Side-chain changes in a minibinder against a Cereibacter ribosomal protein

The target is the sigma 54 modulation/S30EA-like ribosomal protein from Cereibacter.

Target sequence: MRIQINTDDNIDGVDSLTSRFEAEIAEGLSRFSDQITAVEVHLSDENAGKGGSDDKRCLLEARPTGAAPVAVRHQAATSDEALKGAVQKMQRKLQSELGRRNNAKGSPSIRDMDPL

Starting binder: SEEEEELEEADKIAEKVRKILRKFLKRLKKDGDKDGKSKEQKKDIKELRAIYRNVVKNKPKNDNGKTLIEYIQEYIEFLEWEYDDLIKKKKKKQ

Predicted structure:
């Protein structure tokens, strides 16, 4: 599982932050590592930090082997929280998507095989 | 096989979607977007929406097609999220 993190160049402590985020993604998605070829992250840094609002944003993408890519997004007060929320959403989405695929692939029919 | 062709097409579409996002974010990083740059970011969103509409029309009704539609929608929502902030900041200047 390859992890690519795209952050704003103006984020303070980018090198140490990137290493922590890679570790968090690798751990949070480790049970899917055999089924995912790549993970890509986009972290938005608003530069202002104004209002103490939930203005950090994360777009997280996973590329399962032999399936269409999956994406989730999450907003939080810090980049850490935005990533954590996105990872949790991705866990749930991958569990649903890969569980559905496993049933469809191993079985000729799932409940909704209507051609229409 | 049809499934293999669908996945190859999905990969091509995903690469287009990623390129649009990277272009959009690159514009956000430049010296505090001038007024004309919000038009370019709106254009990026329109491009994603055109890809979305094309996929909805042309994708087979299967799990991979549904996943691709949802994938593009997440990208659109992310860009619209950033664009709405840009517009709100302009309103505050009035």
């Amino acid at each position: 599982m390859r992890i690519q993190i795209n952050t704003d160049d103006n984020i303070d402590g980018v090198d140490s932050l990137t290493s922590r985020f890679e570790a968090e993604i690798a751990e949070g998605l480790s049970r899917f590592s055999d089924q995912i070829t790549a993970v890509e992250v986009h972290l938005s840094d608003e530069n202002a930090g104004k209002g103490g609002s939930d203005d950090k944003r994360c777009l997280l993408e996973a590329r399962p082997t032999g399936a269409a890519p999956v994406a989730v997004r999450h907003q939080a007060a810090t980049s850490d929280e935005a990533l954590k929320g996105a990872v949790q959403k991705m866990q749930r989405k991958l569990q649903s998507e890969l569980g559905r695929r496993n049933n469809a692939k191993g079985s000729p029919s799932i409940r909704d095989m209507d051609p229409l | 096989s049809e499934e293999e062709e669908e996945l190859e097409e999905a990969d091509k579409i995903a690469e287009k979607v990623r390129k649009i996002l990277r272009k959009f974010l690159k514009r956000l990083k430049k010296d505090g977007d001038k007024d004309g740059k919000s038009k370019e970011q709106k254009k990026d969103i329109k491009e994603l929406r055109a890809i979305y509409r094309n996929v909805v029309k042309n994708k087979p009704k299967n799990d991979n097609g549904k996943t691709l539609i949802e994938y593009i929608q997440e990208y659109i929502e992310f860009l619209e999220w950033e664009y709405d902030d840009l517009i709100k900041k302009k309103k505050k200047k009035q």

All structures and binding effects described here are computed predictions, not measurements.

The first mutant, L21→H/E77→G/K93→A, is predicted to strengthen binding. On binder helix 1, histidine lies against target H42 as leucine did. On helix 3, glycine gives up a salt bridge to target R73, and position 93 stays clear of the target. These contacts do not explain the gain, but all three changes carry forward as the reference.

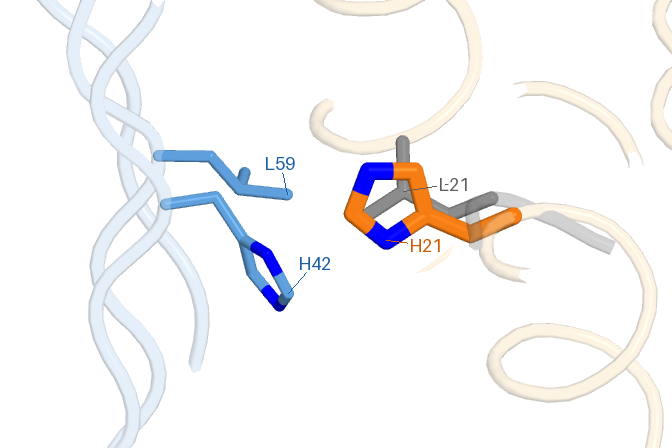
L21→H beside target H42 and L59, with the old side chain gray, the new one orange and target residues blue. The close-ups each come from a single predicted structure, whose polar contacts are dashed; some don't hold up in repeat predictions, and the text doesn't count them.

With L25→P/T67→A/Y71→G, predicted affinity falls sharply, and the binder cannot be placed reliably. In the reference, Y71 hydrogen-bonds to target E61 and covers P69, V70 and A71, while T67 hydrogen-bonds to target E97. Glycine and alanine cannot supply those bonds, and proline may also distort helix 1.

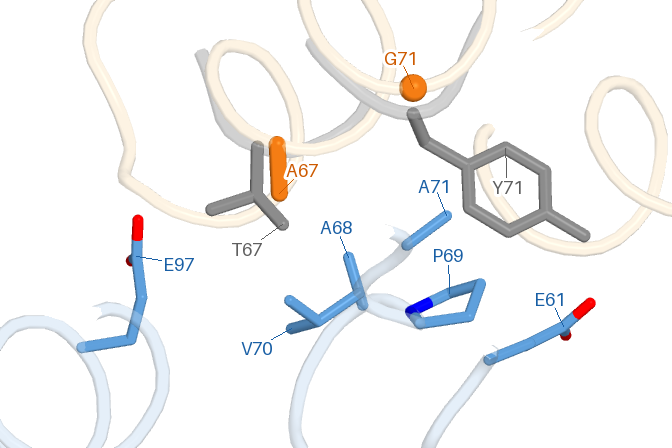
Y71→G and T67→A overlaid on the reference pose, near target E61, P69, A71 and E97.

E3→L/E70→A/Y75→S is expected to hurt. Serine is too short to reproduce Y75's hydrogen bond to target E61 or its fit against L59, and alanine drops the salt bridge to target K93. Position 3 is outside the interface. The lost tyrosine is a plausible cause, though it is not tested alone.

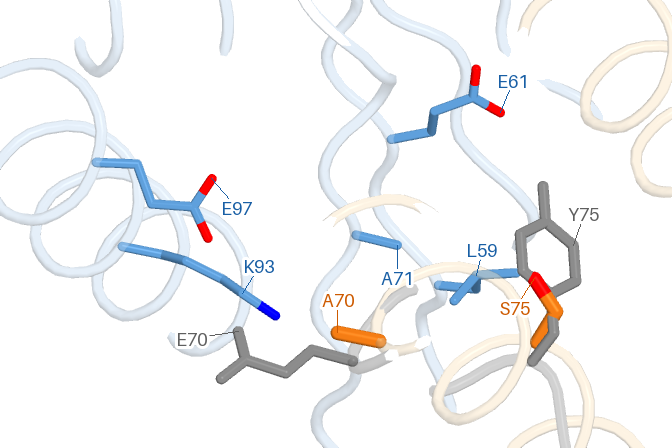
Y75→S and E70→A with target L59, E61 and K93.

Y71→H/K89→R/K92→F is predicted to weaken binding greatly. The binder shifts, and H71 hydrogen-bonds to target E97 and R100, leaving the strand surface that tyrosine covered. R89 keeps a salt bridge to target E46, and F92 meets target K50. The smaller, more polar ring at 71 may hold the original position poorly.

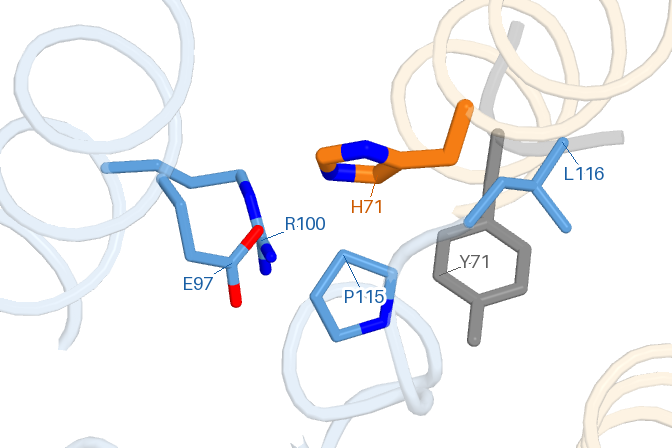
Y71→H near target E97 and R100, with the old binder overlaid on the new pose.

For E70→K/E74→R/K89→I, predicted affinity drops steeply, leaving no trustworthy model of the complex. The original side chains form salt bridges with target K93, R73 and E46, respectively. Reversing the charges at 70 and 74 probably turns attraction into repulsion, and isoleucine cannot pair with an acid.

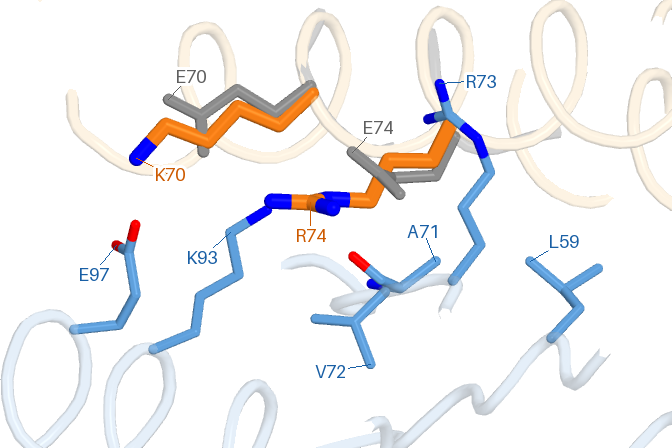
E74→R and E70→K overlaid on the reference pose, near target R73 and K93.

L7→M/K29→H/F78→D is expected to hurt badly, and its placement is uncertain. F78 normally rests on target H42, R57, C58 and L59, where a small, charged aspartate is probably a poor substitute for a ring. The other changes disturb L7's contact with the target's G66–A68 loop and K29's salt bridge to target D9.

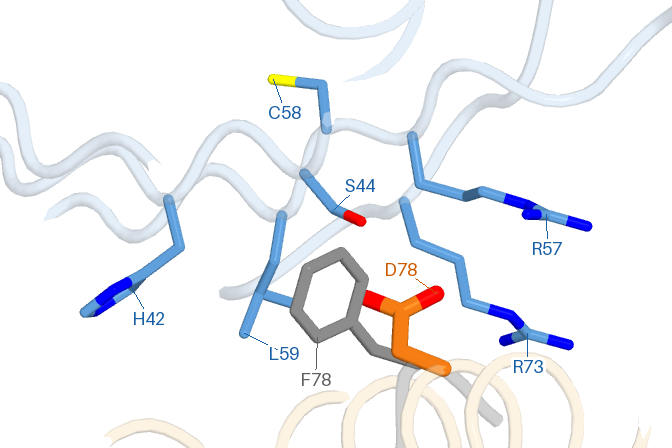
F78→D overlaid on the reference pose, with target H42, R57, C58 and L59.

Predicted binding is far weaker for E3→Q/R18→L/E82→L, with no dependable pose. Leucine at 18 cannot make helix 1's salt bridge to target E61, and leucine at 82 cannot hydrogen-bond to target S44. Either loss could matter on this evidence, whereas E3 has no lasting contact to lose.

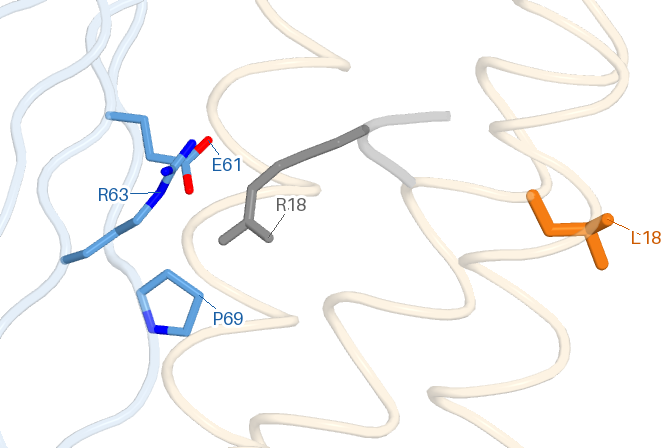
R18→L overlaid on the reference pose, near target E61, R63 and P69.

Q73→L/E74→K/E82→Q is predicted to weaken binding severely, and the binder's position is unresolved. Q73 only grazes the target, and glutamine at 82 could still hydrogen-bond. Suspicion falls on position 74, where a positive charge again replaces the partner of target R73.

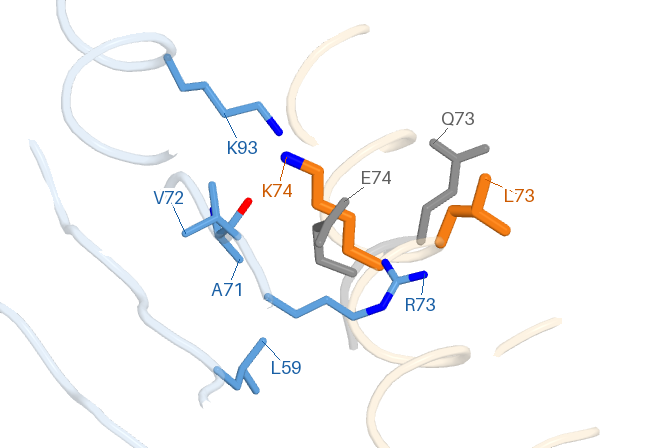
E74→K and Q73→L overlaid on the reference pose, near target A71, V72 and R73.

K29→G/D63→E/K92→R leaves predicted affinity about level. The longer acid at 63 keeps the salt bridge to target R100, though it approaches the like-charged E97. Glycine loses the bridge to target D9, which seems dispensable, and R92 makes no persistent contact. The reference stays as it is.

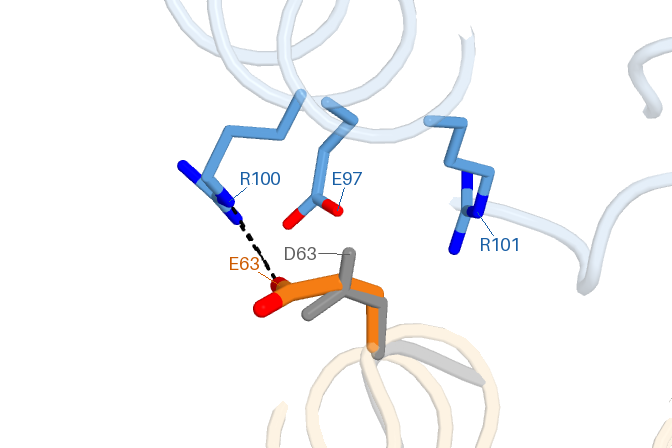
D63→E with target E97, R100 and R101.

N64→I/G77→D/K89→L is expected to hurt. Isoleucine loses a hydrogen bond to the backbone of target A68, and leucine loses the salt bridge to target E46. D77 restores a bridge to target R73, but an added ion pair is no guarantee of improvement, since it must compete with water.

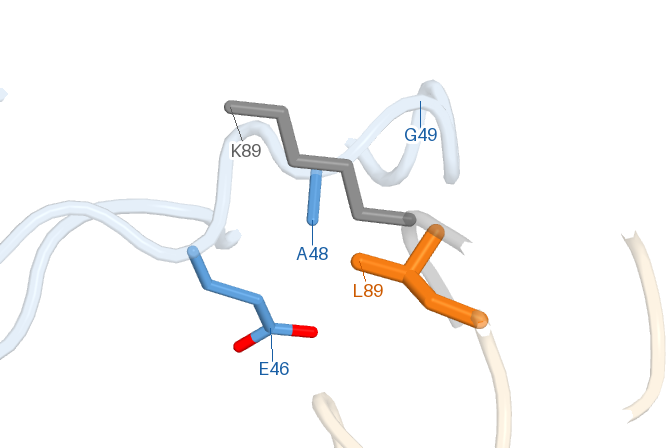
K89→L beside target E46, A48 and G49.

With D11→L/R18→E/L25→M, predicted affinity falls a long way, and no convincing complex emerges. D11 and L25 only brush the target. Glutamate at 18, however, would face target E61 with the same charge, so the loss of arginine is the likeliest explanation.

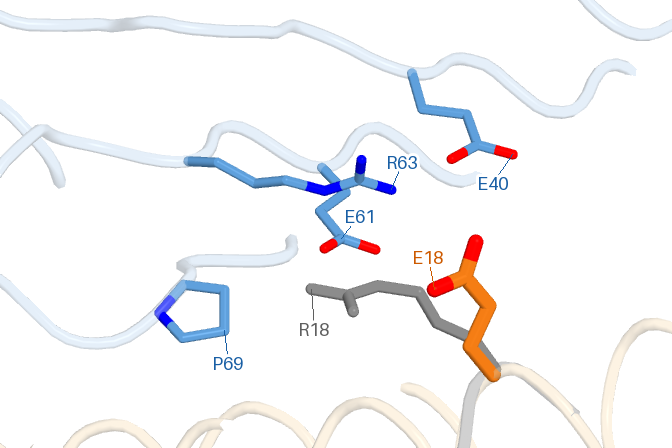
R18→E overlaid on the reference pose, near target E40, E61 and R63.

Q73→N/E74→V/F78→Y is predicted to bind about as well as the reference and is not kept. N73 loses only a glancing contact. Tyrosine preserves the ring against target R57, C58 and L59 and adds a hydrogen bond to the H42 backbone. Valine still touches target A71, V72 and R73 without glutamate's polar bonds. Position 74 thus seems to accept a neutral residue, at least alongside Y78.

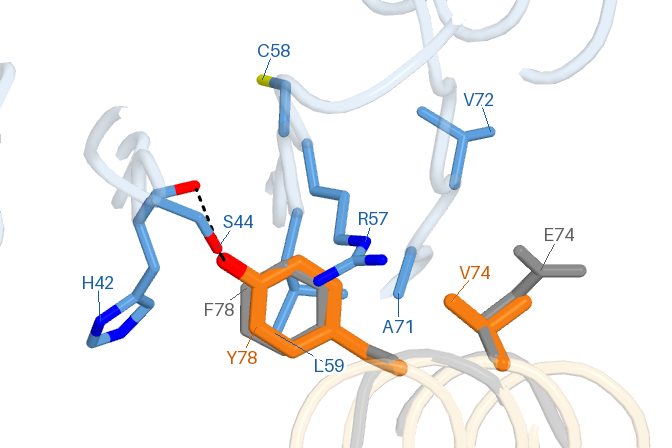
F78→Y and E74→V with target H42, R57, L59, A71 and V72.

D63→E/Y71→L/W81→Y is also expected to make little difference, so the reference stands. E63 retains the bridge to target R100. Leucine covers target E61, P69 and A71 without a hydrogen bond, suggesting that hydrophobic bulk is what glycine and histidine lacked. Y81 keeps only R57 from tryptophan's broad target footprint, though new helix 1 contacts may compensate.

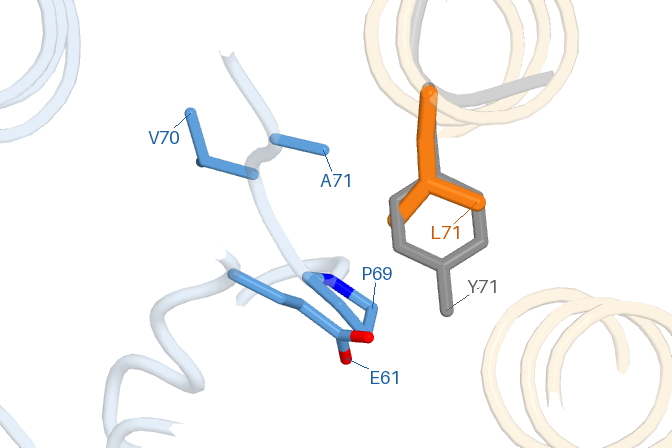
Y71→L against target E61, P69, V70 and A71.

L7→F/D63→M/T67→D is predicted to weaken binding greatly. F7 still meets the target loop at G66 and A67, and M63 touches target R100 without a salt bridge. Aspartate at 67 replaces threonine's hydrogen bond to target E97 with a like-charge encounter, probably the most costly difference.

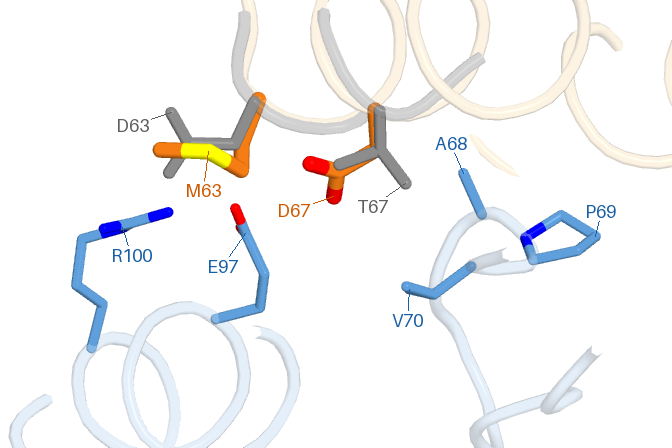
T67→D and D63→M near target A68, E97 and R100.

For D31→G/N64→M/E82→L, predicted affinity rises. E82 hydrogen-bonded to target S44 but sat near the acidic D8; leucine removes that repulsion and lies against target R57. M64 gives up the backbone bond to target A68, and G31 sits in a binder loop without target contact. Position 82 offers a reasonable explanation, though the changes are not separated. All three enter the reference, and the earlier loss with E3→Q/R18→L/E82→L now points more firmly to R18.

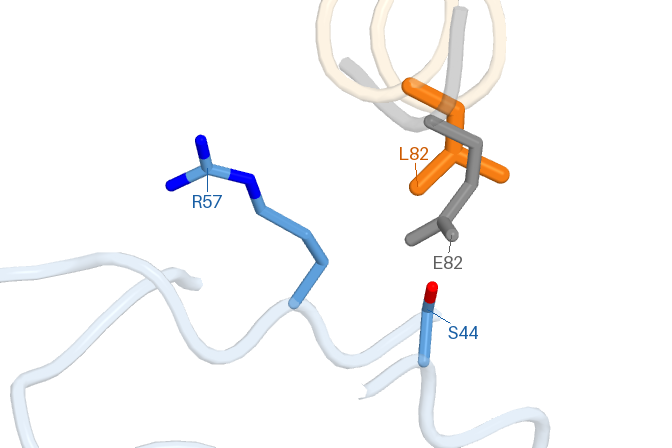
E82→L with target S44 and R57.

R27→D/D63→P/L68→Y is expected to hurt. Proline loses the salt bridge to target R100 and may strain helix 3. Position 27 makes no target contact and Y68 hardly any, so any effects they have may come through the binder's own fold.

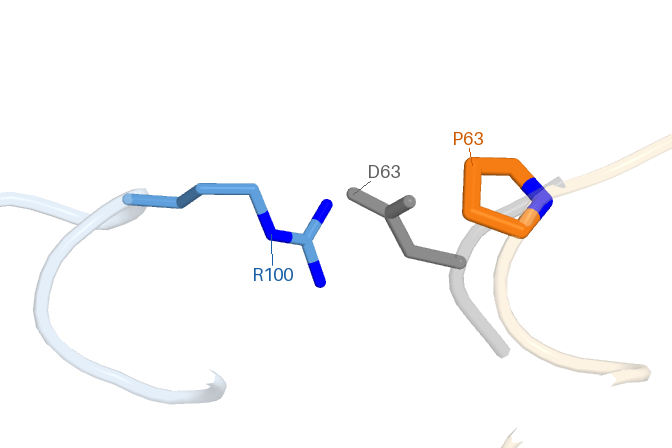
D63→P beside target R100.

Predicted affinity falls with K19→A/L28→R/L68→Y. Where leucine simply touched target E46, R28 bridges to D8 and E46 and hydrogen-bonds to S44. Neither A19 nor Y68 engages the target, although binder T67 loses contact with target A68. The new bonds do not explain a decline; L68→Y, shared with the previous mutant, is one suspect.

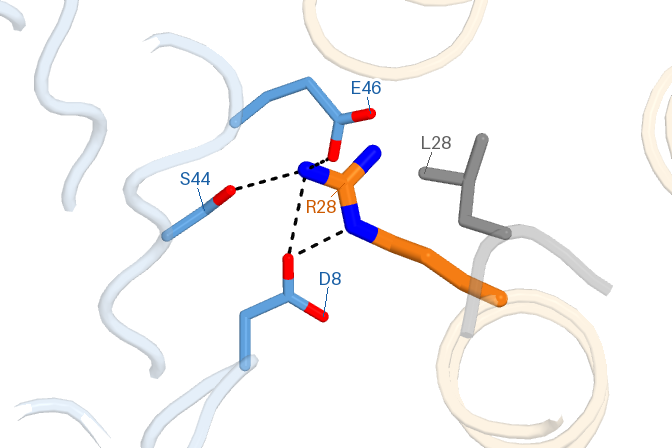
L28→R with target D8, S44 and E46.

R18→A/W81→E/D85→E is predicted to weaken binding sharply. E81 forms salt bridges with target R57 and R73, and E85 with K50 and R57. But alanine loses the bridge to target E61, and tryptophan's coverage of target H74 and Q75 disappears. The added charge pairs apparently cannot offset these losses.

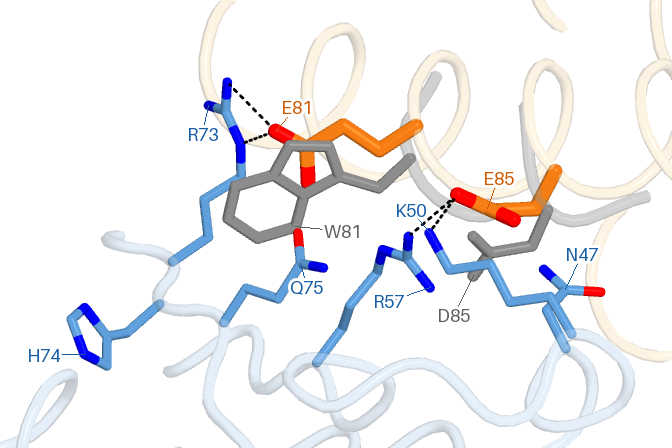
W81→E and D85→E among target K50, R57, R73, H74 and Q75.

D63→A/M64→F/E70→Y leaves predicted binding essentially unchanged and is not adopted. The salt bridges to target R100 and K93 both vanish, while F64 settles against target A67 and A68. Either those bridges contribute little or the new ring makes up for them.

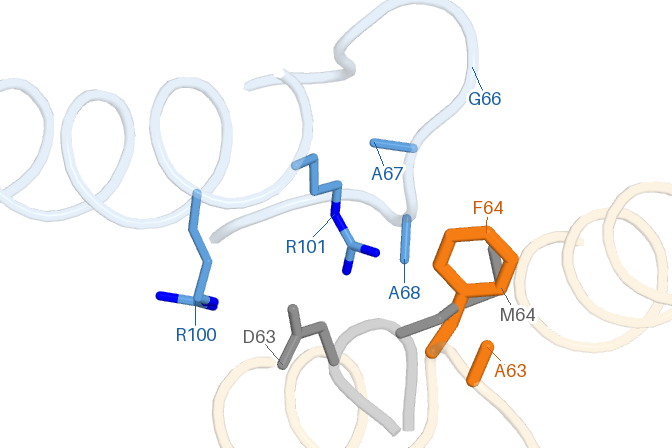
M64→F and D63→A near target A67, A68 and R100.

The best design overall carries L21→H/D31→G/N64→M/E77→G/E82→L/K93→A. It is predicted to bind more strongly than the starting binder, with a confidently modelled interface.

Final binder: SEEEEELEEADKIAEKVRKIHRKFLKRLKKGGDKDGKSKEQKKDIKELRAIYRNVVKNKPKNDMGKTLIEYIQEYIGFLEWLYDDLIKKKKKAQ

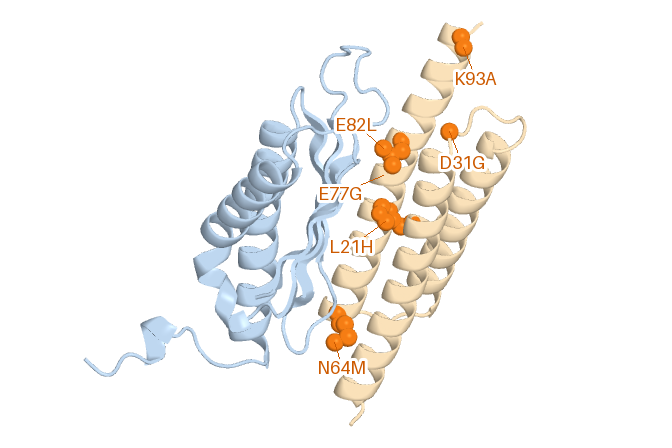
The final complex, with the target pale blue, the binder pale orange and side chains that differ from the start as orange spheres.

The predictions favor a binder that lays large hydrophobic side chains from helix 3 across the target's strands, though every lesson here comes from combined changes. That means tyrosine or leucine at binder position 71 over target P69 and A71, tyrosine at 75 and phenylalanine or tyrosine at 78 over target L59, and an aromatic at 81 beside target R57. They also favor R18 opposite target E61, T67 by target E97, and glutamate or valine at 74 facing target R73. The best design adds histidine at 21 against target H42 and leucine at 82 against target R57, while the acids at binder 63 and 70 look replaceable.

The predictions argue against replacing R18, putting positive charge opposite target R73 or K93, placing an acid at 67, introducing proline into the helices, and trading the central rings for small or charged side chains, even when that brings new salt bridges.